Interviewer: The surface this binder covers is mostly β-sheet, with exposed strand edges and nonpolar patches, on a 2OG-Fe(II) oxygenase from Pseudomonas.

The target sequence is: MRVKAIHMPQATLLGVYANGQTFGQDSPIHRDNRPSETGKTAVLFCNEHWATCWGGELVFYDHQKQHIIKSILPKPGRAVIFNGHIPHSARSPAVNCDELRVTIAFKTVL

The starting 78-residue minibinder is: MSAEKVKLILKLVEAILEEEIPFSKNKNIVEIHISGASEFREELIELIEKKKEKDKSEEKLNLPIYEVDLKTEIKKLN

Structure prediction before any mutation:
């Protein structure tokens, strides 16, 4: 059941996705919302175990996409909530990672 | 089944997003912990593997990431 009522329409759900990545499957640097839009994205890490040496970071960039401003490793149960106009990329896990990097992404707009 | 658990997580995260989790000034990225997220791992992998096999049989190029629309999948299960 979705939590969206006509009399309280604070955000519109754009989509809900499961994403899988192995070595070499990087996402491009992108925004989920236009720079002028307001909305939040949540990414939920669903792996049961994750070694730091496996990489697979969720990486955030400045508006010019030239500098990393934050990098967050997967961790069981970790959810990262961020303004959707922030450029970001899900980096692939390292070659020594034998796990599929699995996330659920929730994307919204106000 | 697994679709019902995914629906519950979707509802919980949506509610968190609607409550405007407090951000400090100059912070637009927040981390929280959601117990039980890994309980859906195998069902999500199954969905992703089905998409990989479908893409392969249709001779599609390898995608940067494999993405499955959970809203559509949840509707199919209900």
């Amino acid at each position: 059941m979705r939590v969206k009522a006509i009399h309280m329409p604070q955000a519109t759900l754009l989509g809900v996705y499961a994403n899988g990545q192995t070595f070499g499957q990087d996402s491009p640097i992108h925004r989920d919302n236009r720079p002028s839009e307001t909305g939040k994205t949540a990414v939920l890490f669903c792996n049961e175990h994750w070694a730091t040496c496996w990489g697979g970071e969720l990486v955030f960039y400045d508006h010019q996409k030239q500098h990393i401003i934050k990098s967050i490793l997967p961790k069981p149960g970790r959810a990262v909530i961020f303004n959707g106009h922030i450029p970001h990329s899900a980096r692939s896990p390292a070659v020594n990672c034998d796990e599929l990097r699995v996330t659920i992404a929730f994307k919204t707009v106000l | 089944m697994s679709a019902e658990k995914v629906k519950l997580i979707l509802k919980l995260v949506e509610a968190i997003l609607e409550e405007e989790i407090p951000f400090s000034k100059n912070k637009n990225i927040v981390e929280i912990h959601i117990s039980g997220a890994s309980e859906f791992r195998e069902e999500l992998i199954e969905l992703i593997e089905k998409k990989k096999e479908k893409d392969k049989s249709e001779e599609k190029l390898n995608l940067p990431i494999y993405e499955v629309d959970l809203k559509t999948e949840i509707k199919k299960l209900n």

What is our evidence?

Designer: The structures and the outcomes judged from their interfaces are all computed, not measured. Each step alters the running best, and residues are the binder's unless I call them the target's.

Interviewer: Where does I45V+I65V land relative to the starting design?

Designer: On par in predicted binding, so the start stays. Both side chains shrink but remain nonpolar. Helix position 45 trades target V102 for L100, while loop position 65 keeps target N19 and Q21 and adds S27.

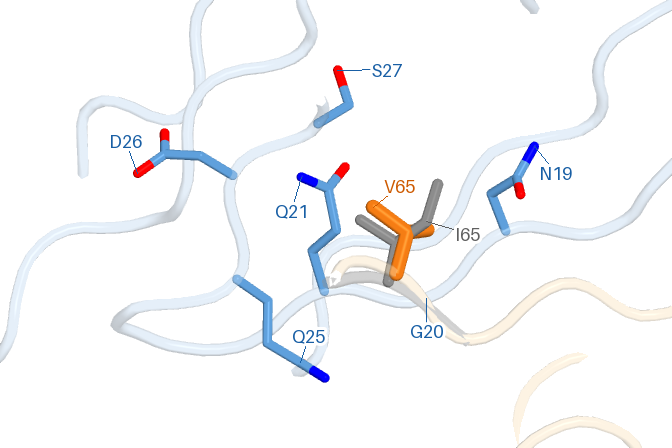
I65V near target N19, Q21 and S27, with the old side chain gray, the new one orange and target residues blue. Throughout, dashed lines are the polar contacts of just the one model drawn; the discussion ignores those that don't recur across predictions.

Interviewer: Is L10M+E14P good or bad news for binding?

Designer: Neither, by prediction, and it is not kept. Strand position 10 goes from no lasting contact to grazing target L13, while the loop proline gives up target V3. Those contacts seem to matter little here.

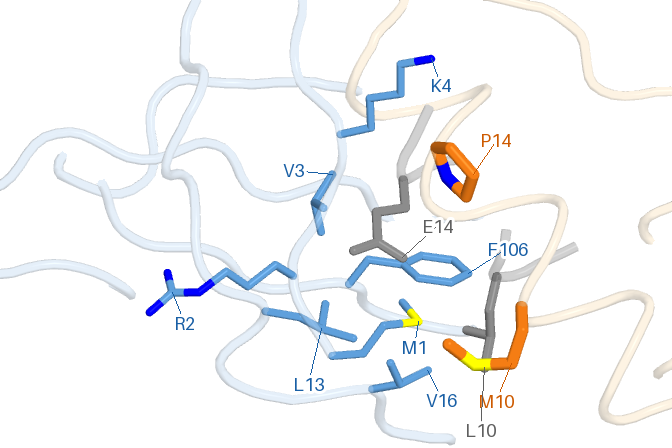
E14P and L10M with target V3, L13 and F106.

Interviewer: How does I21F+H33R stack up against the running best?

Designer: Far behind in predicted binding. Beforehand, strand residue I21 brushes target I81, and H33, on another strand, rests against target G77. Both replacements are larger, but the variant cannot be placed reliably, so contacts cannot explain the loss.

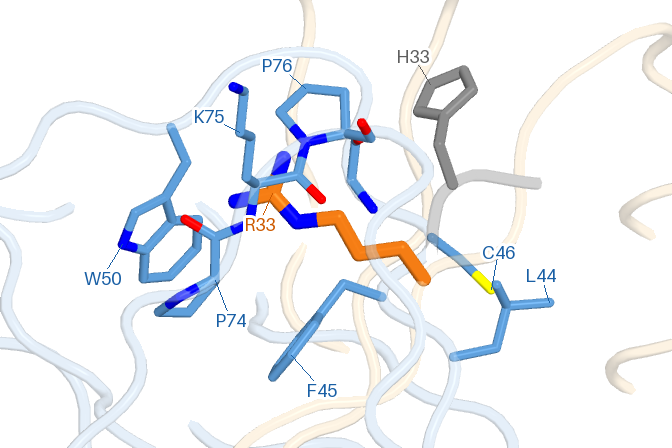
H33R, with the variant laid onto the earlier pose, near target L44, F45 and P76.

Interviewer: Does L63M+K71L disrupt or promote association with the target?

Designer: It promotes predicted association and becomes the running best. Helix position 71 goes from target G15 and V16 to L13 and V16, plausibly because leucine suits those nonpolar side chains better than lysine. Loop residue M63 only skims target G24 and Q25. Binder V13 also gains target L13, and neither change can be credited alone.

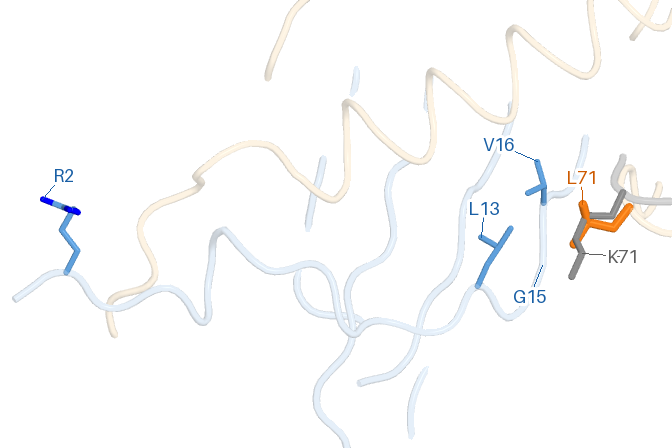
K71L beside target L13, G15 and V16.

Interviewer: Give a verdict on N28E+E67Q: tighter, looser or the same?

Designer: About the same, as modelled, so it is set aside. Loop position 28 keeps its backbone hydrogen bond with target N83 but exchanges a second bond for packing against target I86. Strand residue Q67 stays on target Y17 and hydrogen-bonds to target N19.

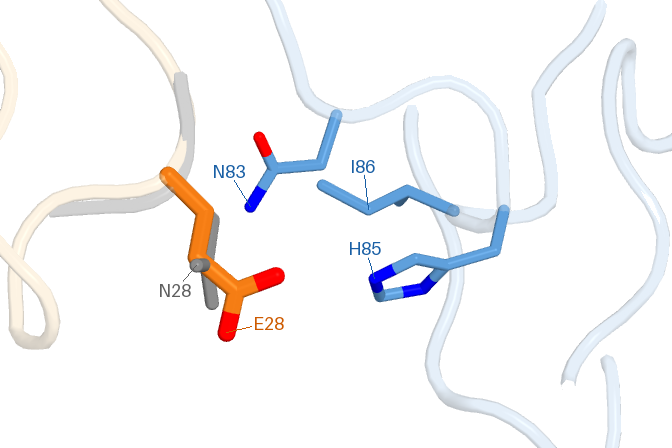
N28E beside target N83, H85 and I86.

Interviewer: Relative to the running best, is I29E+I32M tighter or looser?

Designer: Far looser, in the prediction. I29 nestles among target F60, K70, F82 and I86, whereas glutamate retains only the lysine. On the same strand, M32 keeps its backbone bond with target A79 but stops packing there. A charge in a largely nonpolar patch is probably costly, though both changes may contribute.

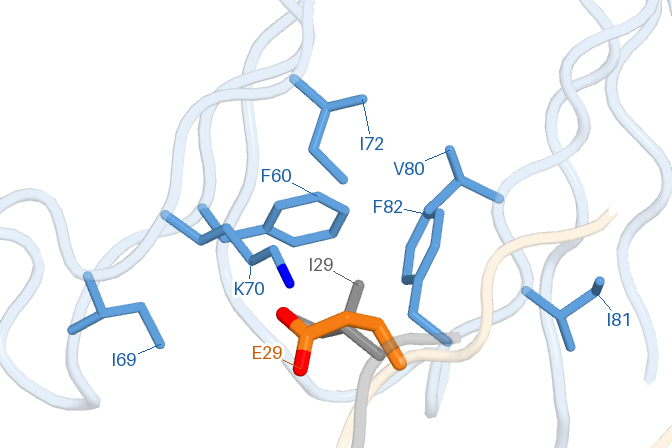
I29E among target F60, K70 and F82.

Interviewer: Where does E18V+R41M land?

Designer: Below the running best in computed binding. Helix residue R41 lies against target E48 and forms a salt bridge with target E99. Methionine cannot pair charges, and in a different pose it meets target K40, T41, A42 and T108. Position 18 has no stable contact either way.

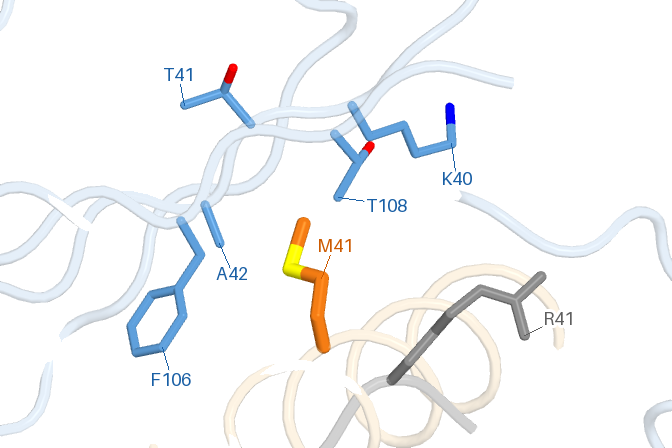
R41M, with the old binder laid onto the new pose, near target K40, A42 and T108.

Interviewer: What is the news on R41I+M63Q?

Designer: Bad, for predicted binding. The salt bridge goes again and the pose shifts, putting I41 on target F106 and T108, while Q63 loses methionine's light touch. Both steps suggest that arginine helps position the helix, though neither isolates it.

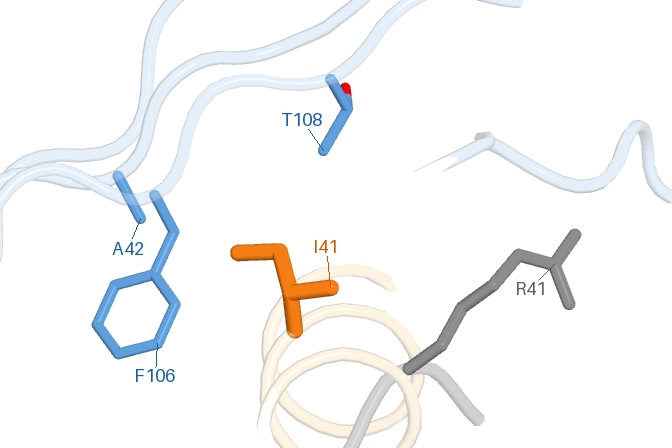
R41I, with the old binder laid onto the new pose, near target A42, F106 and T108.

Interviewer: How does P64K+E67L compare with the running best?

Designer: Behind it, as modelled. Loop position 64 turns a faint contact with target Q25 into a backbone hydrogen bond, but L67 keeps only target Y17 and loses N19. Losing that polar neighbour or proline's rigidity could be the cost.

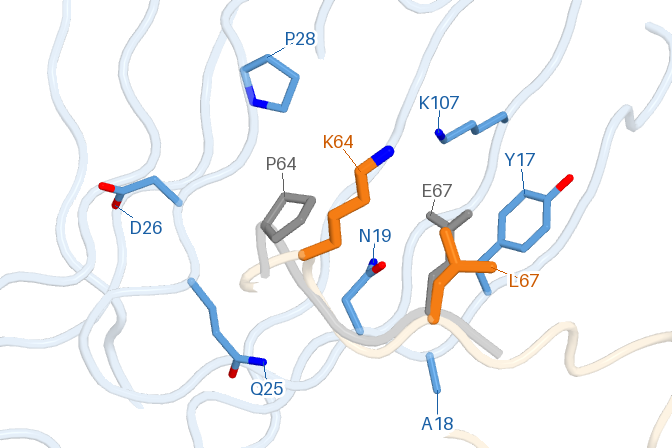
E67L and P64K with target Y17, N19 and Q25.

Interviewer: What does E31K+E67L do to association?

Designer: It severely disrupts predicted association. Strand residue E31 lies on target I72 and pairs with target R78, which lysine would be expected to repel. The pose shifts, K31 ends up on target Y17, and L67 has no lasting contact. Charge reversal is a likely contributor, but E67L may share the blame.

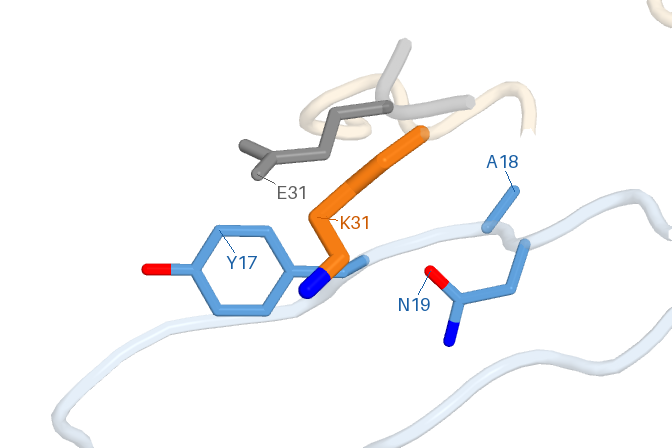
E31K, with the old binder laid onto the new pose, near target Y17, A18 and N19.

Interviewer: Your verdict on I9R+E67N?

Designer: Looser, by prediction. Strand position 9 loses its slight nonpolar contact with target V16 and F106, and binder V13, I16 and L17 lose packing too. N67 touches target Y17 and bonds to target N19, as the tolerated glutamine does, which points tentatively to I9R.

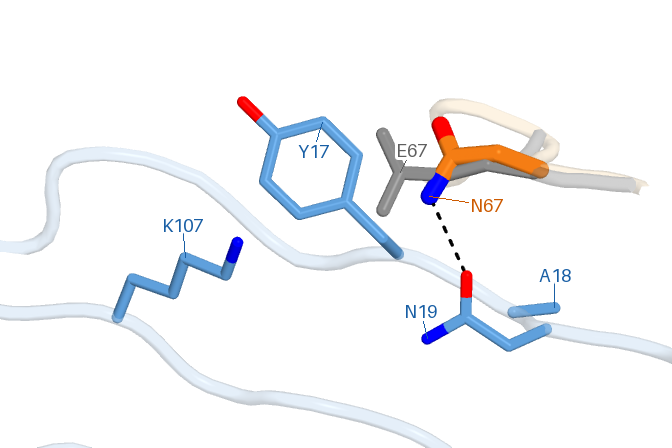
E67N beside target Y17 and N19.

Interviewer: Is L17R+E67R a tighter or a looser binder?

Designer: Looser, as computed. Strand position 17 leaves target T108 and merely brushes target M8, A11 and L13. R67 holds target Y17 and bonds to target N19, but brings a positive charge near target K107. Lost packing and repulsion could both count.

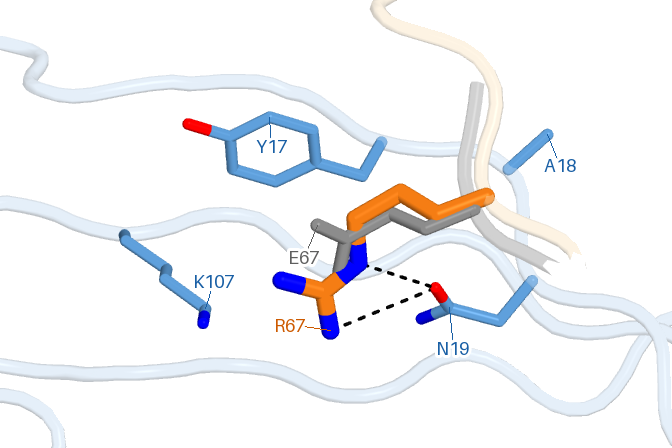
E67R beside target Y17, N19 and K107.

Interviewer: Where does M63L+L70V fall relative to the running best?

Designer: Below it in predicted binding. Position 63 reverts to leucine and still grazes target Q25. Helix position 70 keeps its backbone bond with target V16 but loses target I104, suggesting that valine is too short to reach it.

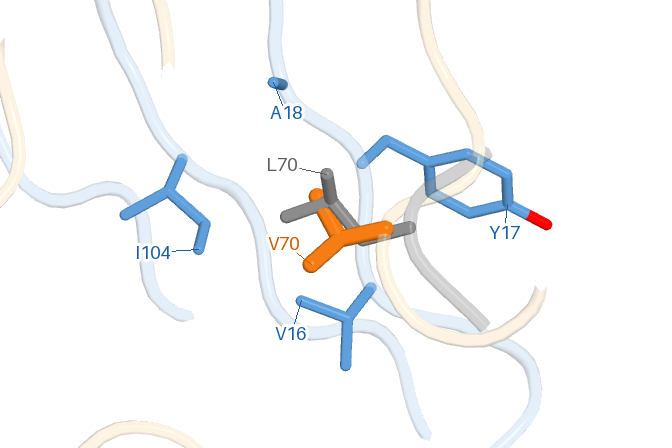
L70V with target V16, Y17, A18 and I104.

Interviewer: Is I48N+Y66N good or bad news?

Designer: Neither, in the prediction, so the running best stands. Helix position 48 loses target G20 but keeps L100. Strand position 66 loses target Q25 but keeps its backbone bond with target G20, which may matter more than the ring.

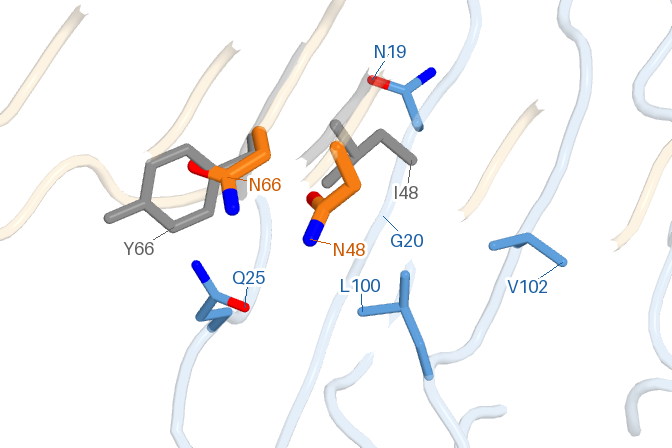
Y66N and I48N with target G20, Q25 and L100.

Interviewer: How does E18P+I34Q stack up?

Designer: Far behind in modelled binding. Loop position 34 keeps target L44 and its backbone bond with target G77, but loses target A79. Position 18 still has no stable contact. Proline may distort its strand, and polar glutamine may suit that nonpolar patch poorly.

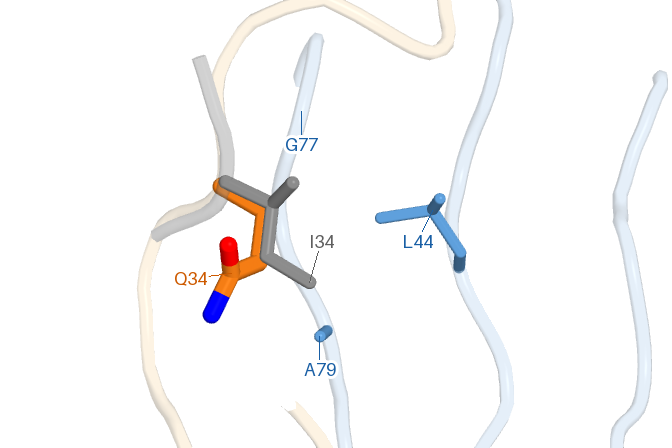
I34Q beside target L44, G77 and A79.

Interviewer: Does A37F+I45W disrupt or promote association?

Designer: It is predicted to disrupt it badly. Position 37 adds target C46 to L44, and position 45 goes from skimming target L100 and V102 to pressing on target C46, N47 and V102. Yet binder V13, L17 and S38 lose packing. Two bulky rings on one helix may unsettle the wider fit.

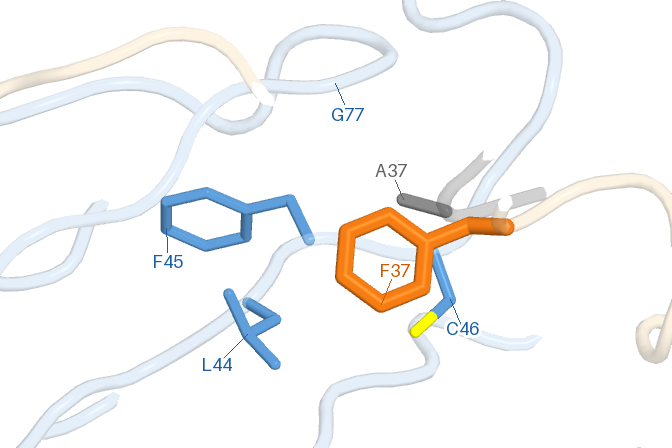
A37F beside target L44, F45 and C46.

Interviewer: And the verdict on D69H+L71H?

Designer: Looser, as modelled. Strand position 69 stays on target Y17, but position 71 exchanges its packing against target L13 and V16 for faint contact with target G15 and V16. That fits a preference for leucine there, without proving it.

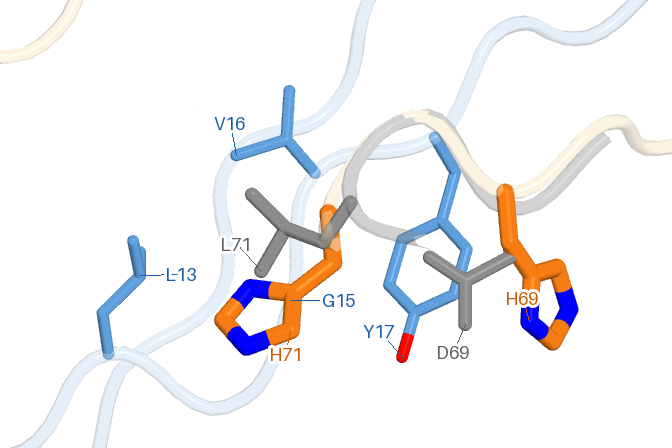
L71H and D69H with target L13, V16 and Y17.

Interviewer: Against the running best, is E31V+P64R tighter or looser?

Designer: Looser in predicted binding. V31 touches target I72 and R78 but cannot form the salt bridge. R64, like lysine earlier, gains a backbone bond to target Q25. Either the missing charge pair or the missing proline could be responsible.

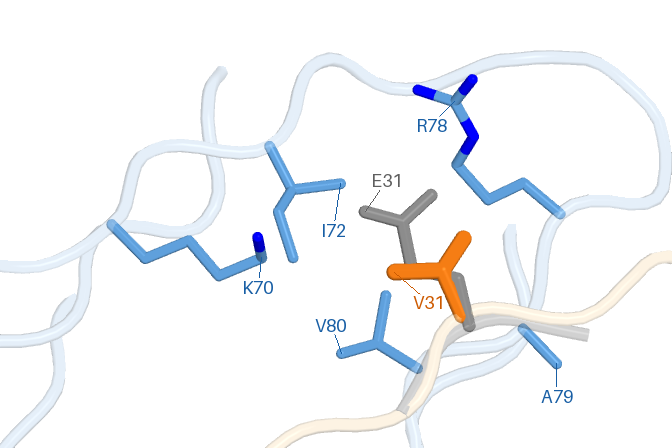
E31V beside target I72 and R78.

Interviewer: Where does V13G+I65S land relative to the running best?

Designer: Above it in predicted binding, and both changes are kept. Loop position 13 trades packing on target L13 and F106 for a backbone bond with target R2. S65 loses target S27, keeps Q21 and adds a hydrogen bond to target N19. The pose shifts: binder I16 and L17 lose packing, while V6 and K7 reach target Q10. Glycine's flexibility may permit this, and serine suits polar neighbours, but their effects cannot be separated.

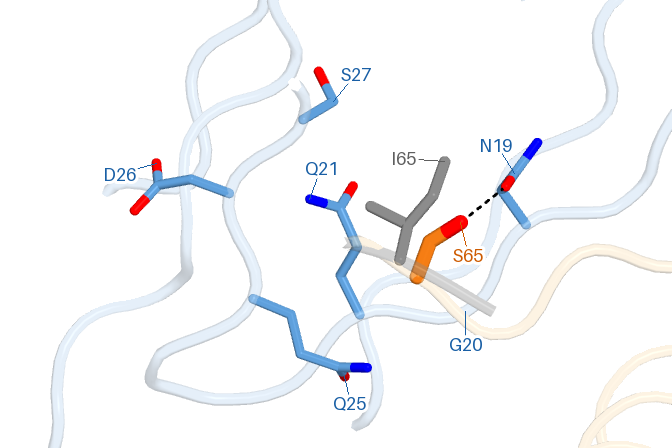
I65S beside target N19, Q21 and S27.

Interviewer: Which design is best overall?

Designer: The one carrying V13G+L63M+I65S+K71L. It is predicted to bind far better than the start, with a confidently modelled interface.

Its sequence is: MSAEKVKLILKLGEAILEEEIPFSKNKNIVEIHISGASEFREELIELIEKKKEKDKSEEKLNMPSYEVDLLTEIKKLN

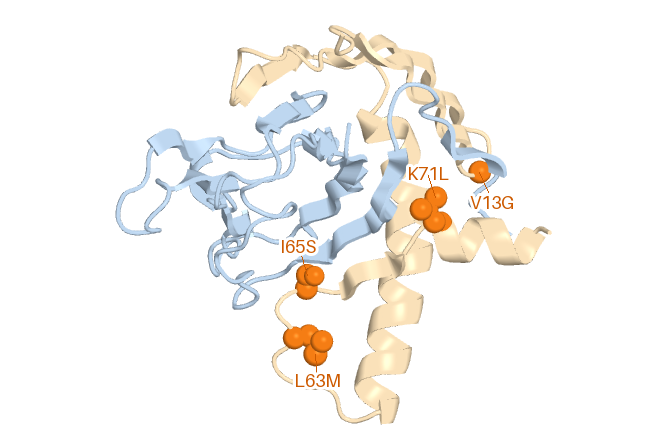
The whole final complex, target pale blue and binder pale orange, with side chains that differ from the start as orange spheres.

Interviewer: What does this target want from a binder?

Designer: The predictions favor backbone pairing along its exposed edges: binder 28 to 34 with target G77 to N83, binder 66 to 70 with target V16 to G20 and, in the final pose, binder 9 to 13 with target R2 to H7.

Around that framework they favor nonpolar side chains at I29, I32, I34, L70 and L71, an acid at 31 facing target R78, and arginine at 41 facing target E99. Glycine at 13 with serine at 65 is favored as a pair, and position 67 appears comfortable as glutamate or glutamine.

Because the changes come in pairs, each single-position lesson is an inference. Still, the predictions argue against burying charge at 29, breaking either salt bridge, shortening L70, putting proline into a strand, or crowding 37 and 45 with large rings.